Side-chain edits in a minibinder against Motility protein B

An arginine in a loop just past an exposed strand marks this site on the OmpA-like domain of Motility protein B from Escherichia coli O157:H7. All structures and binding outcomes here are computed, and none is measured.

Target sequence: LRIQIIDSQNRPMFRTGSADVEPYMRDILRAIAPVLNGIPNRISLSGHTDDFPYASGEKGYSNWELSADRANASRRELMVGGLDSGKVLRVVGMAATMRLSDRGPDDAVNRRISLLVLNKQ

Starting 79-residue minibinder: MTLLVRIGEALIALARRLRREAGLSEDTEEVRDARRQLARARALGPAARYLEVRFVDPNGRSLKVRLENLDDDDDDDDQ

Folding the sequences together gives this model.
């Protein structure tokens, strides 16, 4: 099972340029967490950005760092919502490398958090 | 009851709760559509592949949560 939380009409999940989780995104993650905690499967978390250059430039912080930090912030919110720490197998930042749409690299739908429910074992 | 359905139920309950807490009607097209998808997913059981819930704020901006059952990992068998 793949769970994707997608910016479908410019509703940001995170404050601009940061990994600060917005209230609606927090509520979604915390609603999902107890369901995931009630199964034996582990999960993989992935962060994805659009292809806009990161606003603060190249001071060692890029969309790679941003996407990874957003995935990790999402992991923390899941844990507050009841997900045991042992449930997360990996946290991955993908930057803009995995687009949902070829026609709009800056399209909001490319900004998302993906949770992959892994097979048991 | 499948994991897709369990998460779908939790998301629909959240959408209704958020509207109730804001003093808004819980009867929206987004909630009705999500409930129709949930009913279909329950009828399909393990064959259910897809469910999507939209969360719309008072300004008309939206997020969506897309659930996709990826059978190729499970159907490739015995893993």

That arginine, target Arg11, forms a salt bridge with binder Asp57. The binder's second strand pairs with the target backbone from Arg2 to Gln9, while its first helix covers target Leu1, Ile28, Ile32 and Val35. Each mutant is made from, and compared with, the best design so far, called the parent.

Phe55Ile is predicted to preserve affinity for the target, and the parent stays. In the binder's first strand, isoleucine keeps the ring's contact with target Ile28 and adds target Tyr24, suggesting that an aliphatic side chain can also cover this patch.

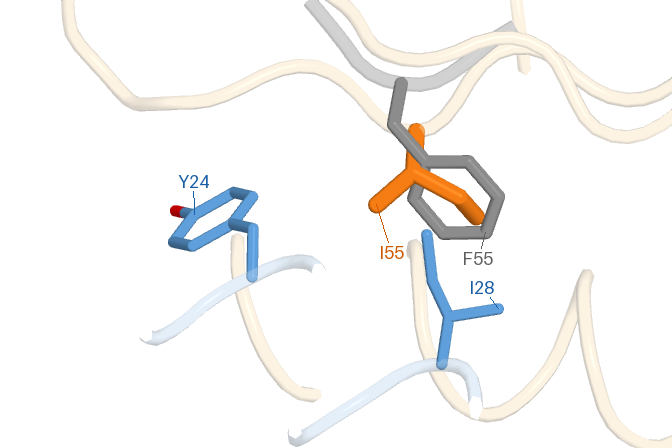
Phe55Ile beside target Tyr24 and Ile28, with the old side chain gray, the new one orange and target residues blue. Here and below, any dashes link polar atoms that lie close in one sampled model; some don't hold up in repeat predictions, and the text doesn't count them.

All told, the Lys64Thr and Asp75Glu mutant is predicted to bind more strongly, and it becomes the parent. On the pairing strand, Thr64 keeps the backbone bond to target Ile6 and trades lysine's packing against target Ile6 and Ser8 for hydrogen bonds to that serine. Tail position 75 has no lasting contact before or after. Neither edit can be credited alone.

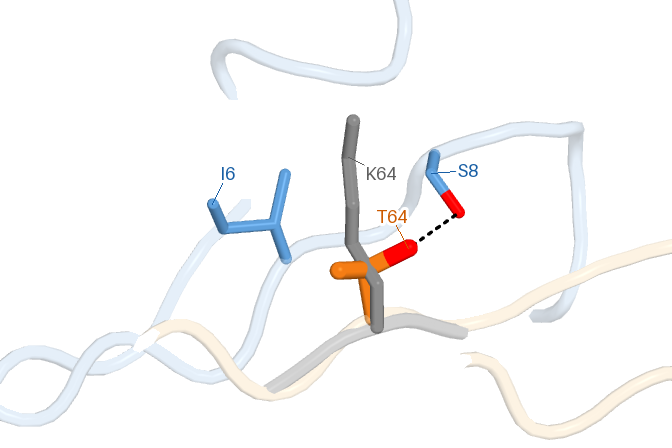
Lys64Thr beside target Ile6 and Ser8.

Leu4Tyr and Leu11Met are evaluated together, and the result is a looser predicted binder than the parent. In the first helix, Tyr4 still meets target Leu1, and Met11 reaches target Ala31 as well as Ile32. Binder Leu14 loses that alanine, so the larger side chains may disturb the seating of the helix.

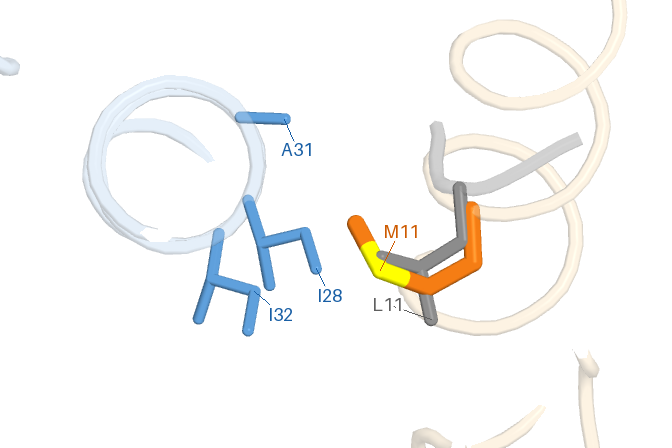
Leu11Met beside target Ile28, Ala31 and Ile32.

For Leu3Met, computed affinity is lower than the parent's. Methionine meets the same target residues as leucine, Leu1, Ile39 and Val117, so its own contacts do not explain the drop. Along the helix, however, binder Leu4 loses target Leu1 and binder Leu14 loses target Ala31.

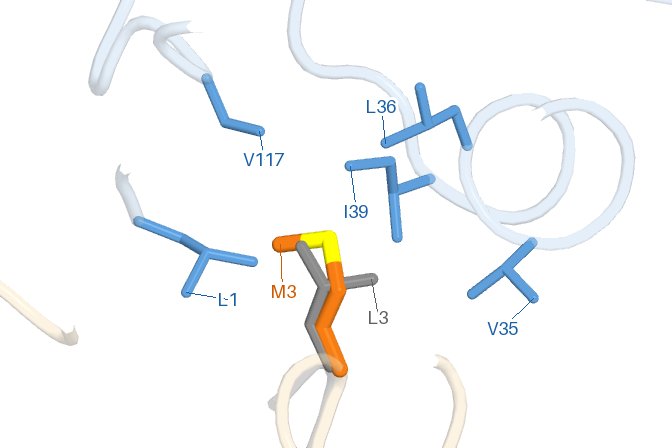
Leu3Met among target Leu1, Ile39 and Val117.

Arg35Glu, Asn59Asp and Asn69Gln together are predicted to enhance affinity, and all are carried forward. Position 35 in the second helix and loop position 59 make no stable target contact, and loop residue 69 only grazes target Leu1 in either form. The binder becomes more negative, but its contacts leave the gain unexplained.

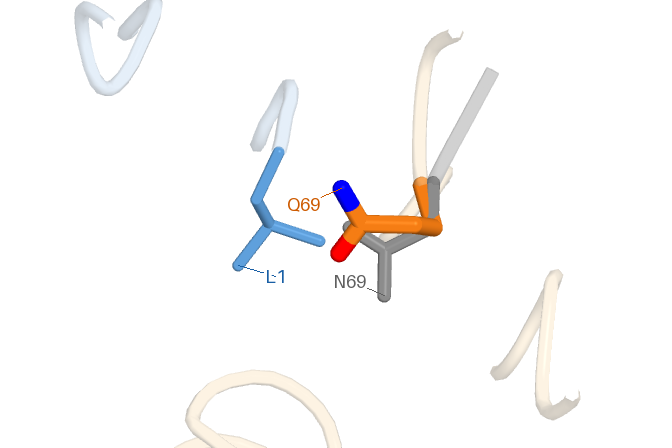
Asn69Gln near target Leu1.

Overall, the Val31Ile and Ser62Pro mutant is modelled as binding more weakly. Position 31, in the second helix, stays off the interface. Binder Ser62 hydrogen bonds to target Ser8 and Gln9, whereas proline merely rests against that glutamine. Proline lacks both a backbone NH and a hydroxyl, so it plausibly frays the strand pairing, though the edit is not isolated.

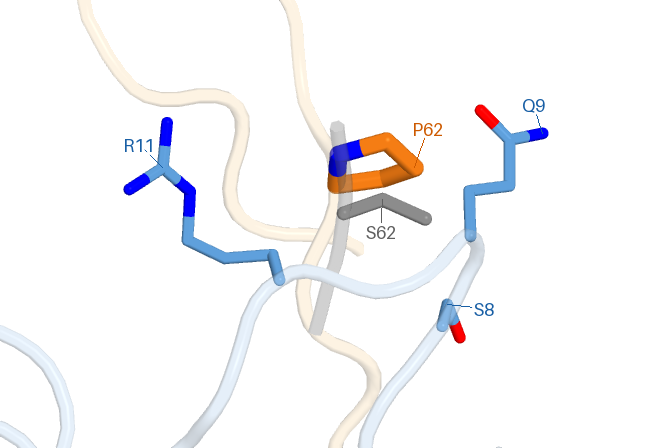
Ser62Pro beside target Ser8, Gln9 and Arg11.

With Arg54Leu, the binder is expected to be about as tight as the parent, which is retained. This first-strand residue brushes target Gln9 as arginine and target Ser8 as leucine, and is probably too peripheral to matter much.

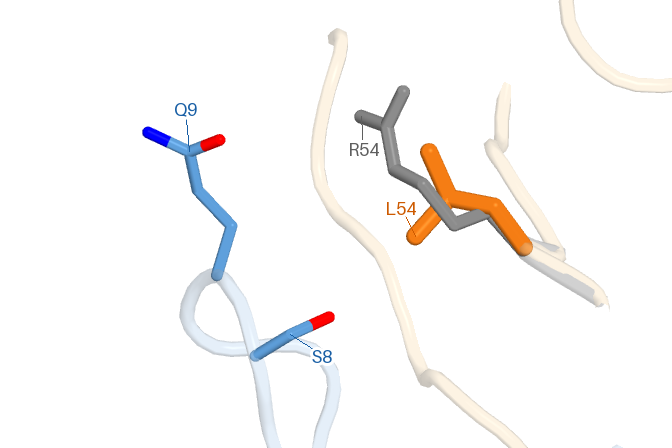
Arg54Leu near target Ser8 and Gln9.

For Glu68Thr, predicted affinity is slightly higher, and this mutant becomes the parent. Threonine keeps the backbone pairing with target Arg2 but gives up glutamate's salt bridge to it and hydrogen bond to target Gln4, which binder Gln79 now engages. Threonine's preference for strands may offset the lost bonds.

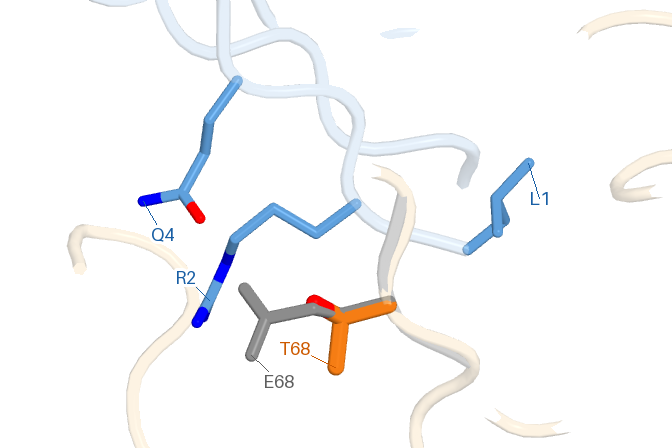
Glu68Thr beside target Leu1, Arg2 and Gln4.

Leu18Ile with Thr68Glu is predicted to leave affinity about unchanged, and neither is kept. Helix residue 18 lies against target Tyr24 in both forms, and glutamate recovers its bonds to target Arg2 and Gln4. Any preference at position 68 thus appears small.

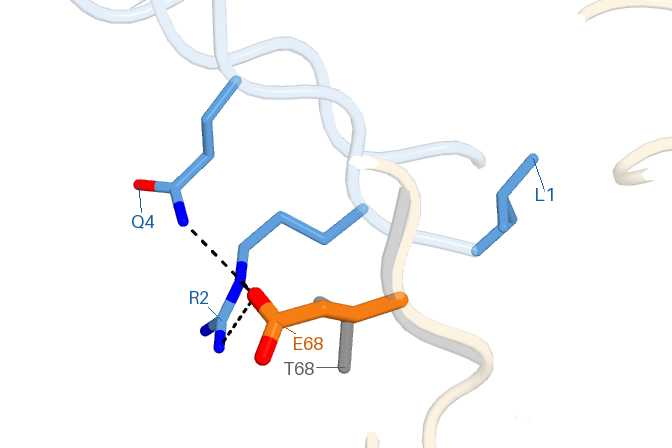
Thr68Glu beside target Leu1, Arg2 and Gln4.

Taken together, Leu3Ile, Phe55Leu and Thr64Lys weaken predicted binding. Binder residue 3 loses target Val117, residue 55 loses its backbone hydrogen bond to target Arg11, and residue 64 stops bonding to target Ser8. Binder Ser62 also loses its pairing with target Ser8 and Gln9. A loosened strand end may contribute, but no single edit can be blamed.

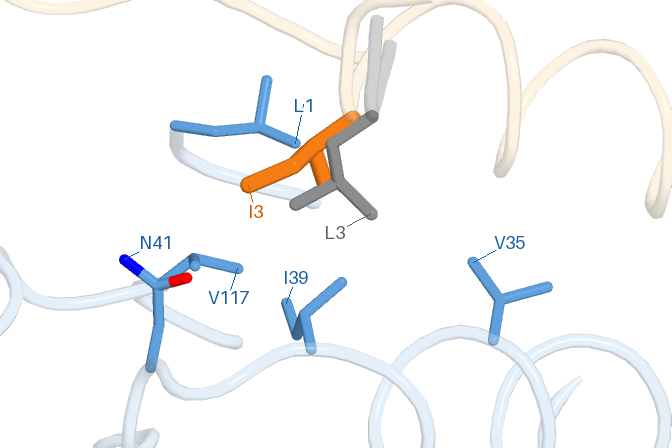
Leu3Ile among target Leu1, Ile39 and Val117.

Leu67Met, Gln69Trp and Asp72Gln are evaluated as a set, giving a looser binder in the prediction. Strand residue 67 still meets target Ile3, Trp69 lies more fully against target Leu1, and loop residue 72 loses a faint contact with target Asn119. Binder Leu4 loses target Leu1, perhaps because the bulky indole competes for it.

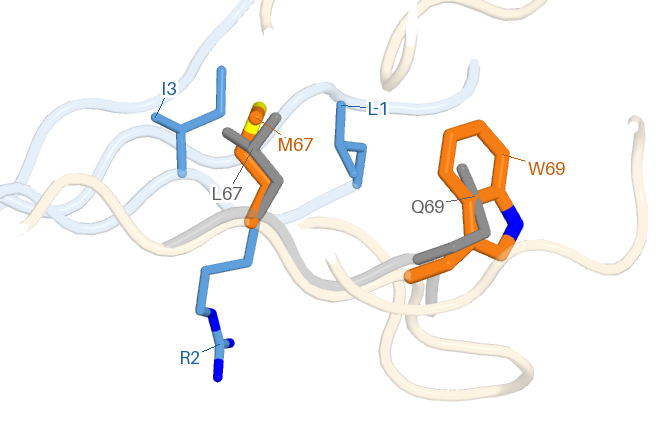
Leu67Met and Gln69Trp beside target Leu1, Arg2 and Ile3.

For Gln69Glu, computed affinity is similar, and the parent stands. Glutamate turns a glancing contact with target Leu1 into packing and a hydrogen bond to its backbone. Neighbouring binder Leu70 loses target Arg2, so gains and losses may cancel.

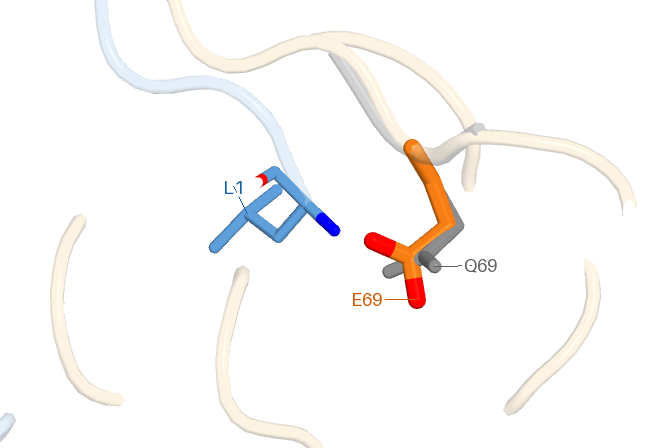
Gln69Glu beside target Leu1.

Leu3Glu with Leu18Arg is predicted to maintain affinity, and the pair is not adopted. Glu3 keeps target Ile39 but loses target Leu1 and Val117. Further along the helix, Arg18 still meets target Tyr24 and forms a salt bridge with target Asp27, although it approaches the like charge of target Arg11. The bridge may compensate for the lost nonpolar contact.

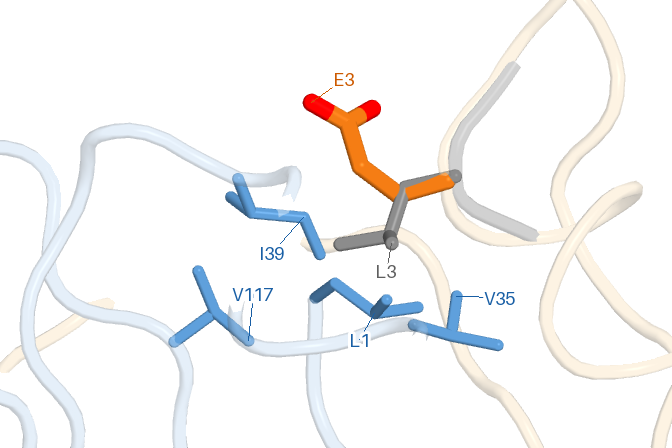
Leu3Glu among target Leu1, Val35, Ile39 and Val117.

On balance, the Leu63Gln mutant is expected to bind slightly more weakly. On the pairing strand, leucine lies against target Arg11 and Met13, while glutamine meets target Ile28 instead, and binder Ser62 loses bonds to target Ser8. A polar amide probably suits this largely nonpolar spot less well.

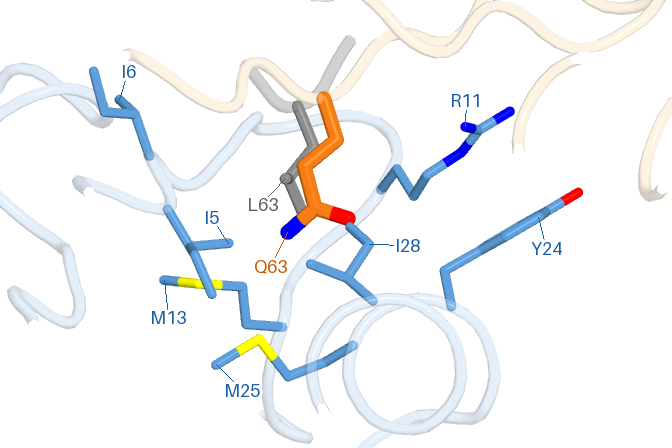
Leu63Gln among target Arg11, Met13 and Ile28.

Arg61Tyr yields a binder modelled to be about as tight as the parent, which stays. Both side chains lie along target Asn10 and Arg11 at the start of the binder's second strand, suggesting that this contact does not require a positive charge.

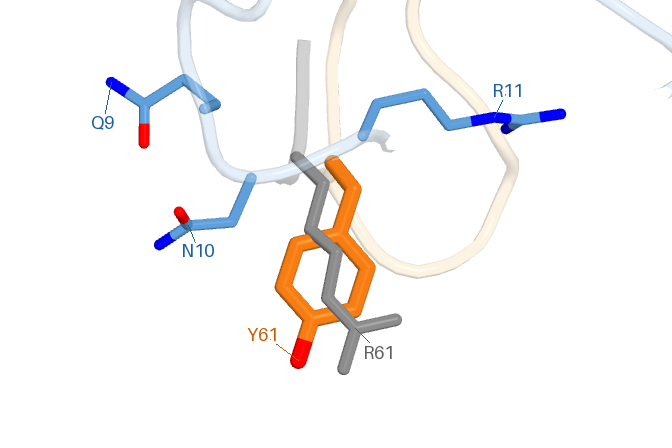
Arg61Tyr beside target Gln9, Asn10 and Arg11.

For Thr64Lys alone, predicted affinity is similar, and threonine is retained. Lysine keeps the backbone bond to target Ile6 and replaces the hydrogen bonds to target Ser8 with packing against both residues. Either residue seems to serve, which cautions against attributing the earlier combined results to position 64 alone.

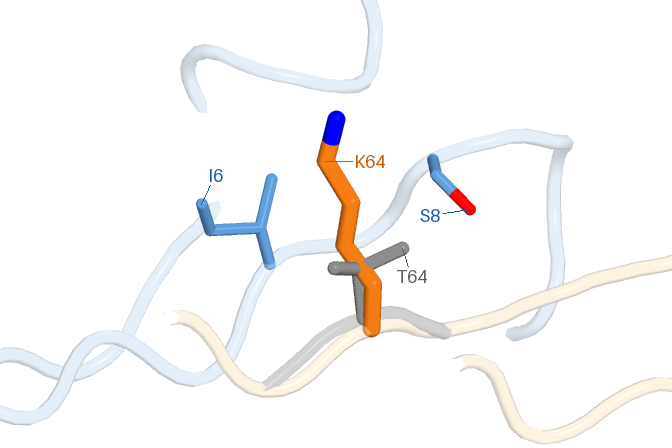
Thr64Lys beside target Ile6 and Ser8.

Ile7Trp, Val65Asn and Arg66His together are predicted to reduce affinity greatly, and the binder shifts on the target. In the helix, Trp7 keeps target Ile3 and Ile32 but exchanges target Val35 and Leu36 for Ile5 and Leu115. Asn65 only skims target Ile5 and Ile28, which valine covers, and residue 66 pairs with target Ile6 instead of Gln4. Added bulk and polarity in the hydrophobic centre may push the strand out of register, although the edits cannot be separated.

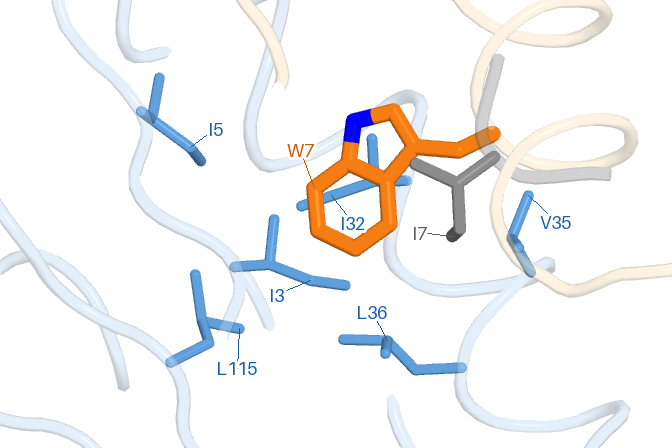
Ile7Trp among target Ile3, Ile5, Ile32, Val35, Leu36 and Leu115.

All told, the Gln79Asp mutant is computed to bind more weakly. The binder's last residue trades a backbone hydrogen bond to target Gln4 for one to target Arg90, and binder Leu18 loses target Tyr24. The extra charge may redirect the acidic tail, but other mutants lose the bond to target Gln4 without penalty, so the cause is uncertain.

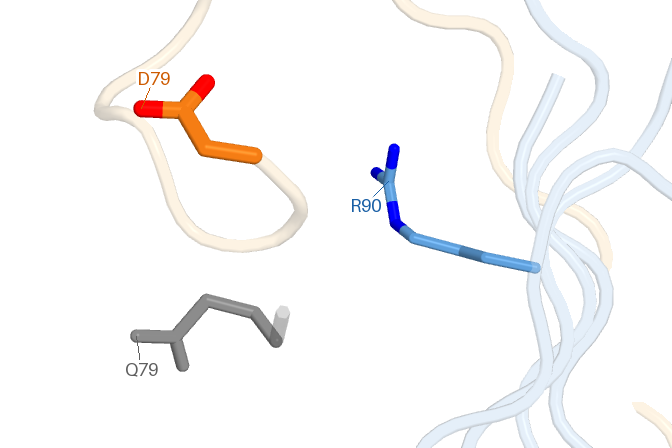
Gln79Asp near target Arg90, with the old binder laid onto the new pose.

The best design overall carries Arg35Glu, Asn59Asp, Lys64Thr, Glu68Thr, Asn69Gln and Asp75Glu. It is predicted to bind far better than the starting design, and its interface is modelled with confidence.

Final sequence: MTLLVRIGEALIALARRLRREAGLSEDTEEVRDAERQLARARALGPAARYLEVRFVDPDGRSLTVRLTQLDDDDEDDDQ

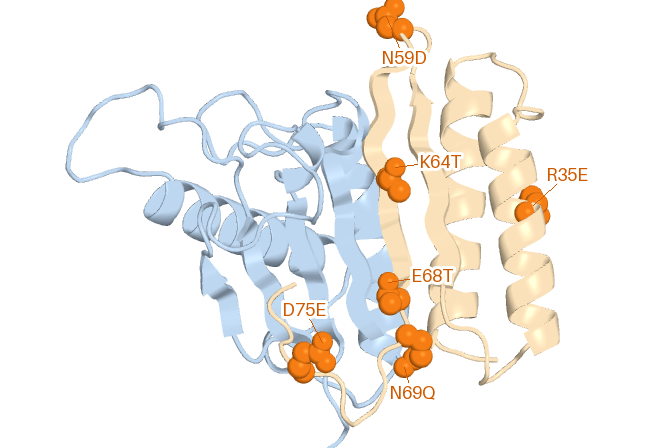
The final complex, with the target pale blue, the binder pale orange and side chains that differ from the start as orange spheres.

The predictions favor a binder whose residues 62, 64, 66 and 68 pair with the target backbone from Gln9 to Arg2. Serine suits position 62, threonine or lysine serves at 64, and threonine has at most a slight edge at 68. Beside this pairing, they favor nonpolar side chains: binder Leu63 against target Met13, binder Val65 and Leu67 against target Ile5 and Ile3, and phenylalanine or isoleucine at 55 against target Ile28. Binder Leu3, Leu4, Ile7, Leu11 and Leu14 complete the hydrophobic face, although glutamate at 3 is tolerated alongside Arg18. Positions 54 and 61 accept other chemistry, and acidic residues at 35 and 59 accompany a predicted gain of unknown cause. The predictions disfavor methionine at 3, aspartate at 79 and, mildly, glutamine at 63. On the evidence of combined edits only, they also argue against proline at 62, a polar residue at 65, and large aromatic side chains at 4, 7 and 69.